User: The target is immunity protein 35 of a polymorphic toxin system from Actinocorallia, possibly just one domain of it, and the binder is an 85-residue minibinder.

Target: MSRLEYLEDLGRELAGLGVGARVVSGEVPVLRVENPGPPVLDEVVGCEFGPGGALWFFWVGAGVLLAPVGEVGAARERVALVLAMAEGAES

Starting binder: MSRRERKIRRDIRAIEKFLENYEEMRGMVEEMIERNREERRRRGGGSEEQERRADEEEEALKGQLEHMRKKKEAVERELERLRRL

Where is the site?

Model: The binder's two helices face a surface that includes hydrophobic target residues Val40, Leu41, Trp56, Trp59, Leu81 and Val82, alongside charged Glu43 and Arg78. All structures and binding outcomes here are predictions from modeled complexes, not measurements.

User: Is the candidate with E56D and H67W predicted to be the better binder?

Model: No, it is predicted to be far worse. Binder Trp67 keeps histidine's hydrogen bond to target Glu43 and adds contact with Ala62, while Asp56 adds target Pro51. However, binder Gln64 loses its hydrogen bond to the target's Arg78 backbone. The bulky ring may shift the helix, though neither substitution is isolated.

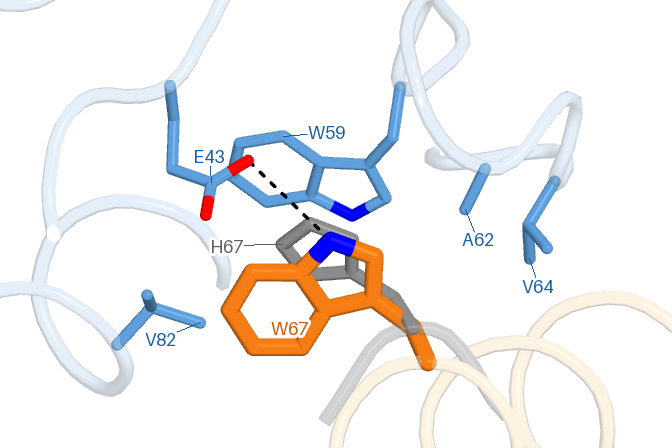
H67W near Glu43, Trp59 and Ala62, with the old side chain gray, the new one orange and target residues blue. Dashes in these pictures mark polar contacts in a single prediction; the text goes by what most predictions agree on, which may be fewer bonds.

User: If we introduce A74S, should we expect improvement?

Model: No, expect no meaningful change. Alanine and serine both only graze target Val40, so the added hydroxyl seems to have little to do.

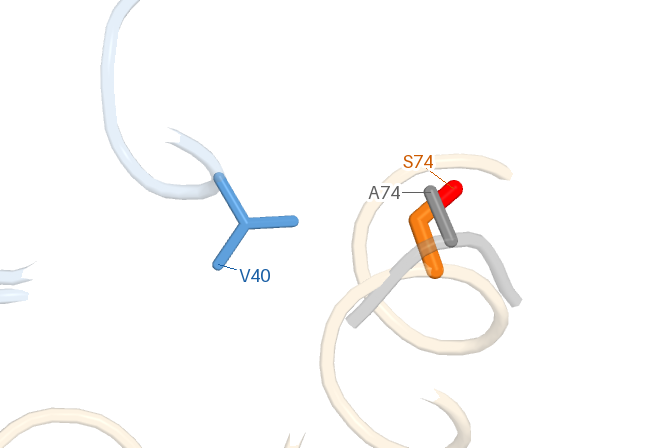
A74S beside target Val40.

User: Evaluate F18T with Q64D against the parent sequence.

Model: It probably underperforms by a wide margin. Binder Thr18 reaches the same target residues as phenylalanine, with less hydrophobic surface. Asp64 trades a hydrogen bond to target Arg78's backbone for a salt bridge with its side chain, and binder Glu57 loses its own bridge there. Either substitution could be responsible.

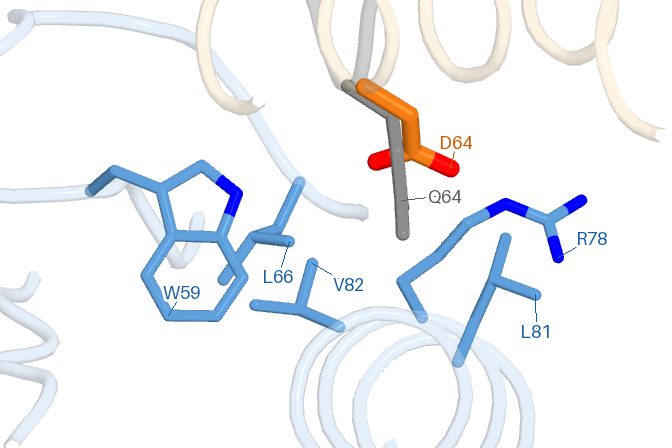
Q64D near target Arg78, Leu81 and Val82.

User: Tell me whether M68L affects binding.

Model: It doesn't appear to in the model. Binder Leu68 keeps methionine's contact with target Met85 and loses Leu81, suggesting that a shorter hydrophobic side chain suffices.

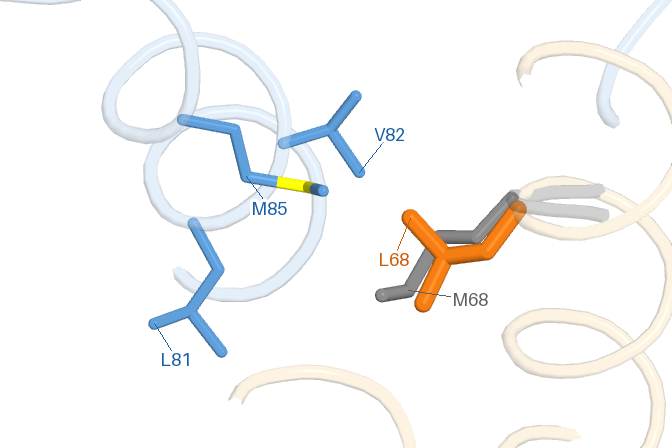
M68L near target Leu81, Val82 and Met85.

User: Is the E78G candidate predicted to bind better?

Model: No, it is predicted to be comparable. Binder Glu78 rests against target Val40, and glycine gives up that contact, which apparently contributes little.

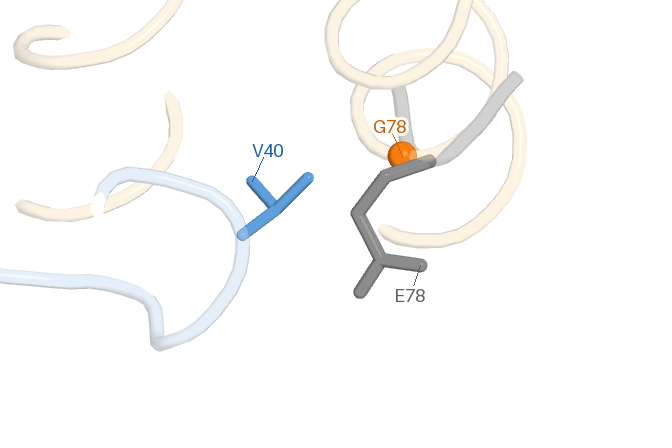
E78G beside target Val40.

User: Should we expect E57H with E78I to improve the binder?

Model: No, expect a decline. Binder His57 replaces the salt bridge to target Arg78 with a hydrogen bond. Ile78 still meets target Val40, but binder Ile15 no longer does. The cost cannot be assigned to either substitution.

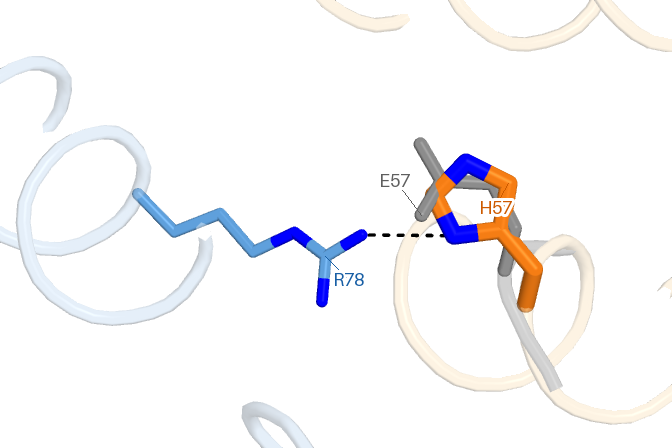
E57H beside target Arg78.

User: How does E57Y with V75W compare with the parent sequence?

Model: It probably falls far short, and the model cannot place it reliably. In the parent, binder Glu57 pairs with target Arg78 and Val75 lies against target Val40. Large rings might crowd either spot, but there are no trustworthy new contacts to check.

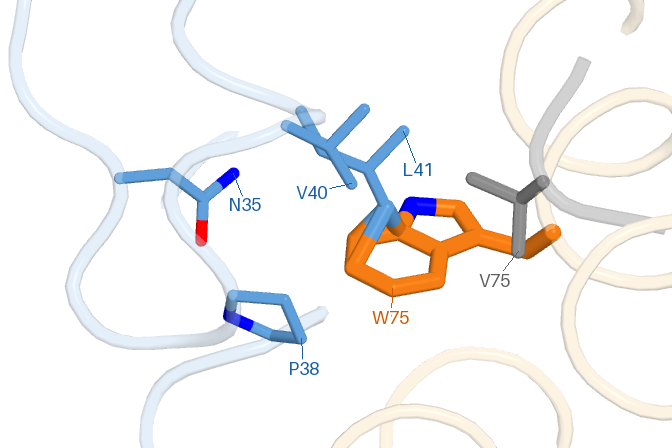
V75W near target Pro38, Val40 and Leu41.

User: Does H67R affect how the binder binds?

Model: It seems to: predicted binding weakens sharply, and the binding arrangement becomes uncertain. Binder His67 hydrogen-bonds to target Glu43 while nestling against Trp59 and Val82. Despite the nearby acid, a long, charged arginine may fit poorly among those hydrophobic neighbors.

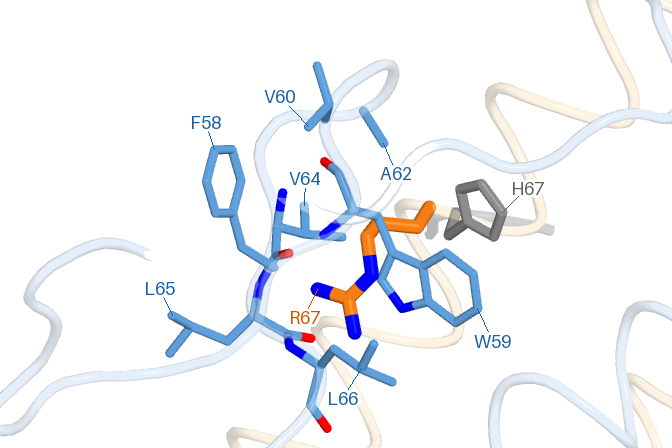
H67R laid onto the parent's pose, near target Trp59, Ala62 and Val64.

User: Is E56D with A60R predicted to be better?

Model: No, it is predicted to be worse. Binder Asp56 loses glutamate's contact with target Trp56. Arg60 meets that ring more fully than alanine does, but brings positive charge close to target Arg78. Repulsion and the lost contact could both contribute.

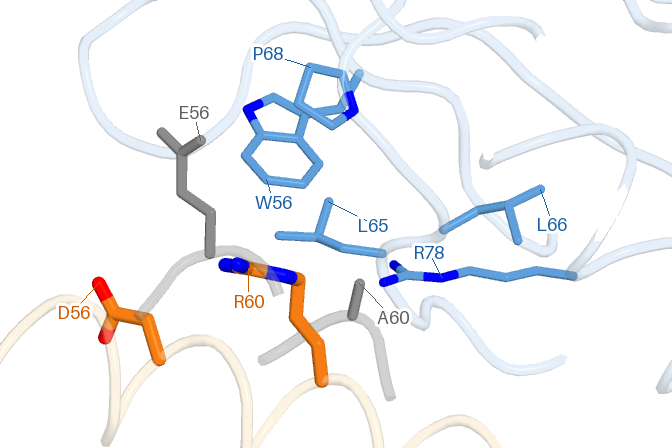
A60R and E56D near target Trp56, Leu65 and Arg78.

User: If we introduce R13M and G27R, should the binder improve?

Model: Yes, improvement is expected, and this becomes the parent sequence. Neither position steadily touches the target before or after, so direct contacts don't explain it. Elsewhere, binder Phe18 moves from target Met85 to Leu83 and Ala84, and binder Asn21 hydrogen-bonds to Ala84's backbone. Replacing glycine may steady the first helix, but that effect is not isolated.

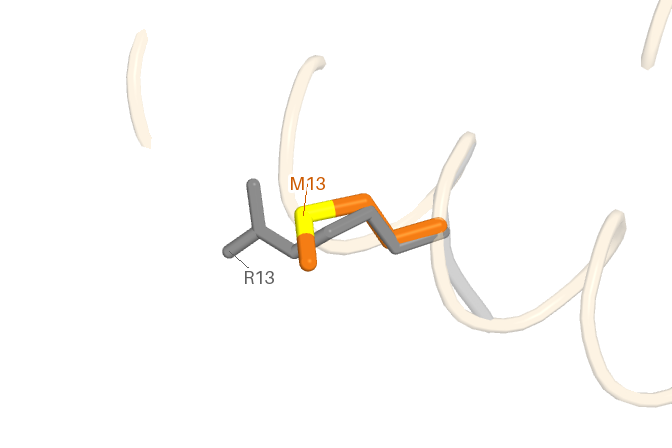
R13M, with the old binder laid onto the new pose and no target residue close enough to draw.

User: Evaluate F18L with A74I against this parent.

Model: It probably underperforms. Binder Leu18 contacts target Met85 and Ala86 instead of Leu41, Leu83 and Ala84, while Ile74, like alanine, only brushes target Val40. Losing the aromatic ring is the likelier cause, though the pairing leaves that open.

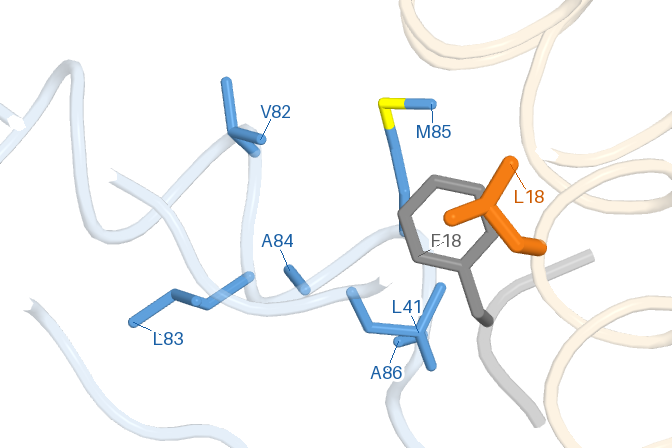
F18L near target Leu41 and Leu83 through Ala86.

User: Tell me whether F18Y with N36H affects binding.

Model: It seems to: predicted binding improves, and both substitutions carry forward. Binder Tyr18 keeps the ring's contacts with target Leu41, Leu83 and Ala84, while position 36 stays off the interface. Binder Glu56 gains a hydrogen bond to target Gly52's backbone. The contacts don't reveal which substitution helps.

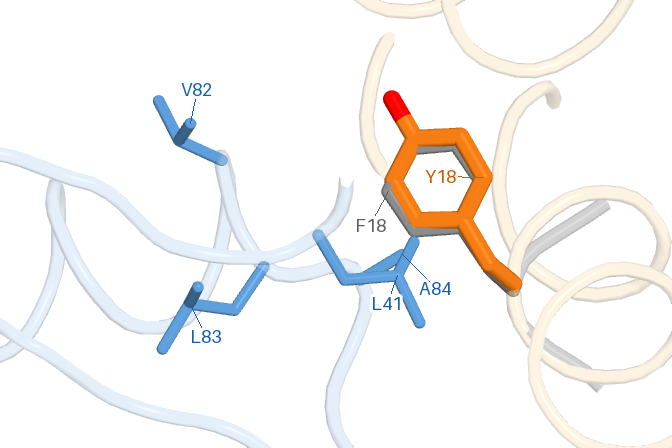
F18Y near target Leu41, Leu83 and Ala84.

User: Is the M25S candidate predicted to be the better binder?

Model: Yes, it is predicted to be better and becomes the parent sequence. Binder Ser25 keeps methionine's contact with target Leu81 and drops Ala84, while binder Met28 gains target Ala86. The smaller side chain may let this stretch of target settle against the first helix.

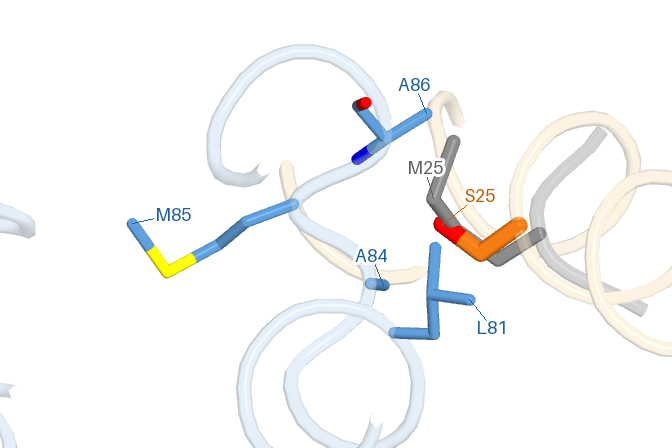
M25S near target Leu81, Ala84 and Ala86.

User: Should we expect improvement from A14G with K71Y?

Model: No, expect a steep decline. Binder Lys71 forms a salt bridge with target Glu43 and hydrogen-bonds to the backbone of Leu41 and Asp42. Tyrosine keeps the Leu41 bond and adds Val82 contact, but loses the bridge and the Asp42 bond. That plausibly hurts, although Gly14, at the interface's edge, may also loosen the first helix.

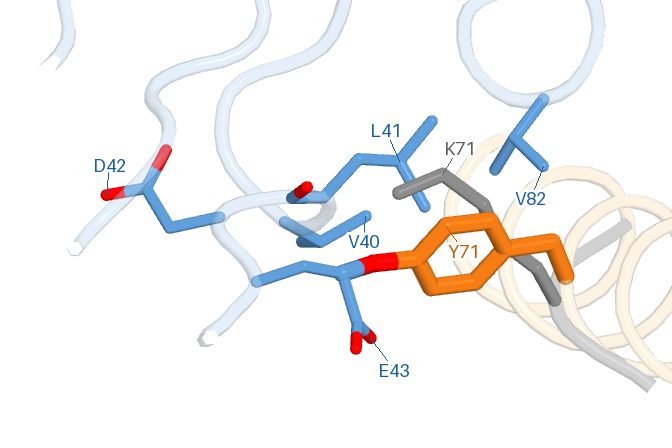
K71Y near target Leu41, Asp42, Glu43 and Val82.

User: How does A60L compare with the parent sequence?

Model: It probably underperforms badly. Binder Ala60 fits against target Trp56 and Leu65. Leucine keeps Trp56 but swaps Leu65 for Arg78, and binder Glu56 loses its hold on target Pro51, Gly52 and Trp56. The extra bulk seems to pry this part of the helix away.

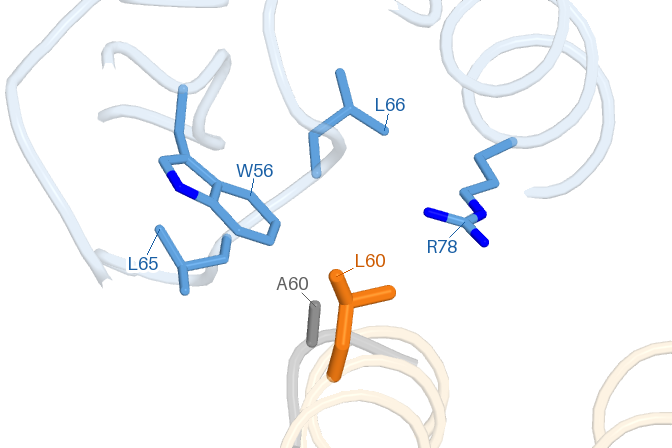
A60L near target Trp56, Leu65 and Arg78.

User: Does R52T with K71D affect binding?

Model: It seems to: predicted binding weakens greatly, with no dependable placement on the target. Binder Arg52 only skims target Gly52, whereas Asp71 would put negative charge where lysine pairs with target Glu43. That reversal is the likelier culprit, though it is not tested alone.

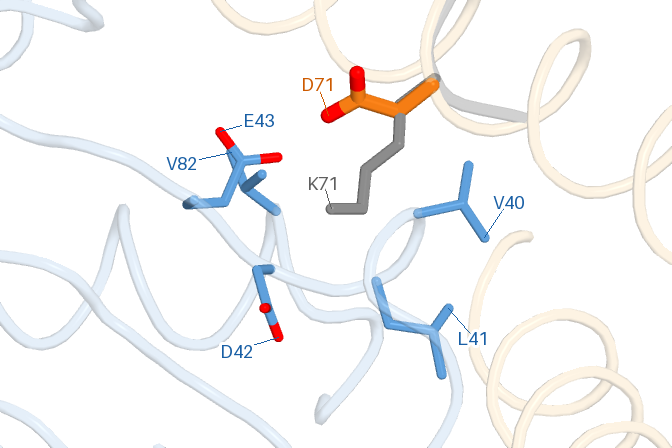
K71D laid onto the parent's pose, near target Leu41, Asp42 and Glu43.

User: Is A60M predicted to bind better?

Model: No, it is predicted to be worse. Binder Met60 keeps target Trp56 and Leu65 and adds Arg78, but binder Glu56 again loses target Gly52 and Trp56. Flexibility may make methionine less disruptive than leucine, yet the space seems best suited to alanine.

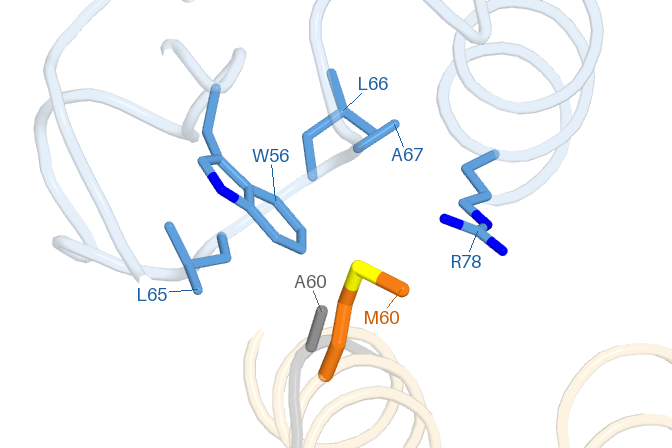
A60M near target Trp56, Leu65 and Arg78.

User: If we introduce H67L, should we expect improvement?

Model: No, expect little change. Binder Leu67 loses the hydrogen bond to target Glu43 but keeps Trp59, Ala62 and Val82. Considered alongside arginine and tryptophan, this suggests that a moderate, uncharged side chain matters more than that bond.

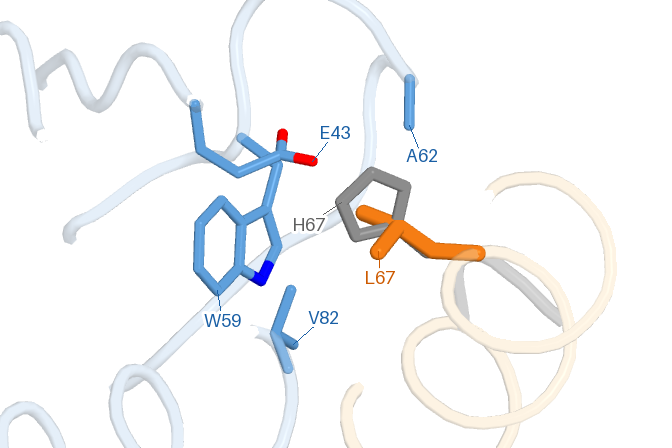
H67L near target Glu43, Trp59, Ala62 and Val82.

User: Evaluate E57D against the parent sequence.

Model: It probably matches the parent. Binder Asp57 just grazes target Trp56, giving up both the salt bridge to target Arg78 and an unfavorable approach to target Glu71. These may offset each other, or the bridge may simply matter little.

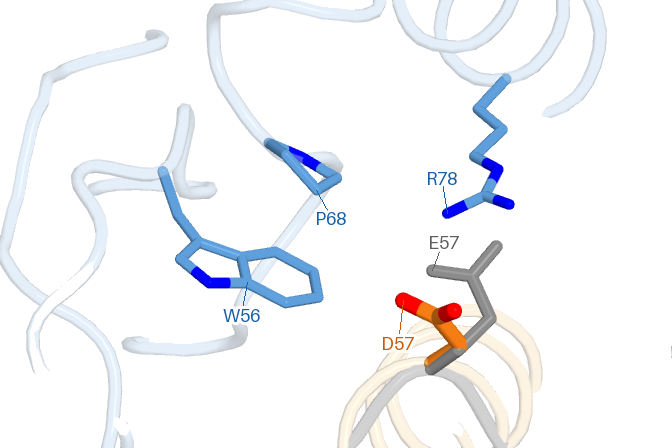
E57D near target Trp56, Pro68 and Arg78.

User: Which design comes out best overall?

Model: The one carrying R13M, F18Y, M25S, G27R and N36H. It is predicted to bind far better than the start, with a confidently modeled interface.

Final binder: MSRRERKIRRDIMAIEKYLENYEESRRMVEEMIERHREERRRRGGGSEEQERRADEEEEALKGQLEHMRKKKEAVERELERLRRL

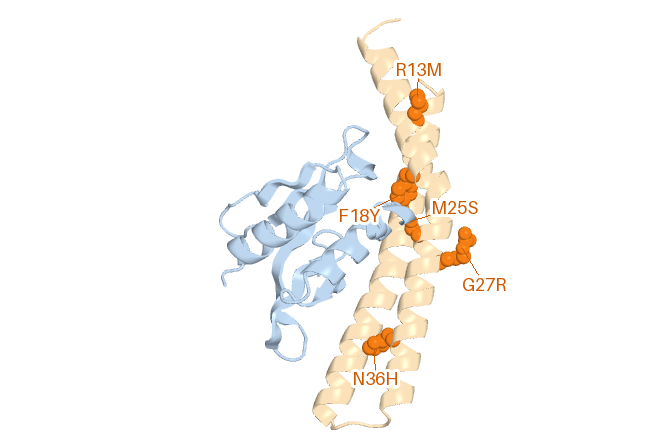
The final complex, with the target pale blue, the binder pale orange and side chains that differ from the start as orange spheres.

User: What does this target want from a binder?

Model: On the first helix, the predictions favor an aromatic ring at binder position 18 against target Leu41, Leu83 and Ala84, and a small serine at 25 beside target Leu81. Only M25S improves predicted binding as a lone substitution, so tyrosine's advantage over phenylalanine remains uncertain.

On the second helix, they favor alanine at 60 against target Trp56 and Leu65, histidine or leucine at 67 against target Trp59 and Val82, and lysine at 71 for target Glu43 and the neighboring backbone. They also support keeping binder Glu56, Gln64 and Val75, though these change only in paired substitutions. Positions 57, 68, 74 and 78 each tolerate a replacement without a predicted gain.

The predictions argue against bulk at 60, arginine at 67 and, less directly, tryptophan at 67, losing the ring at 18 or removing the positive charge at 71. Overall, they favor side chains sized to the available space over larger ones that merely touch more of the target.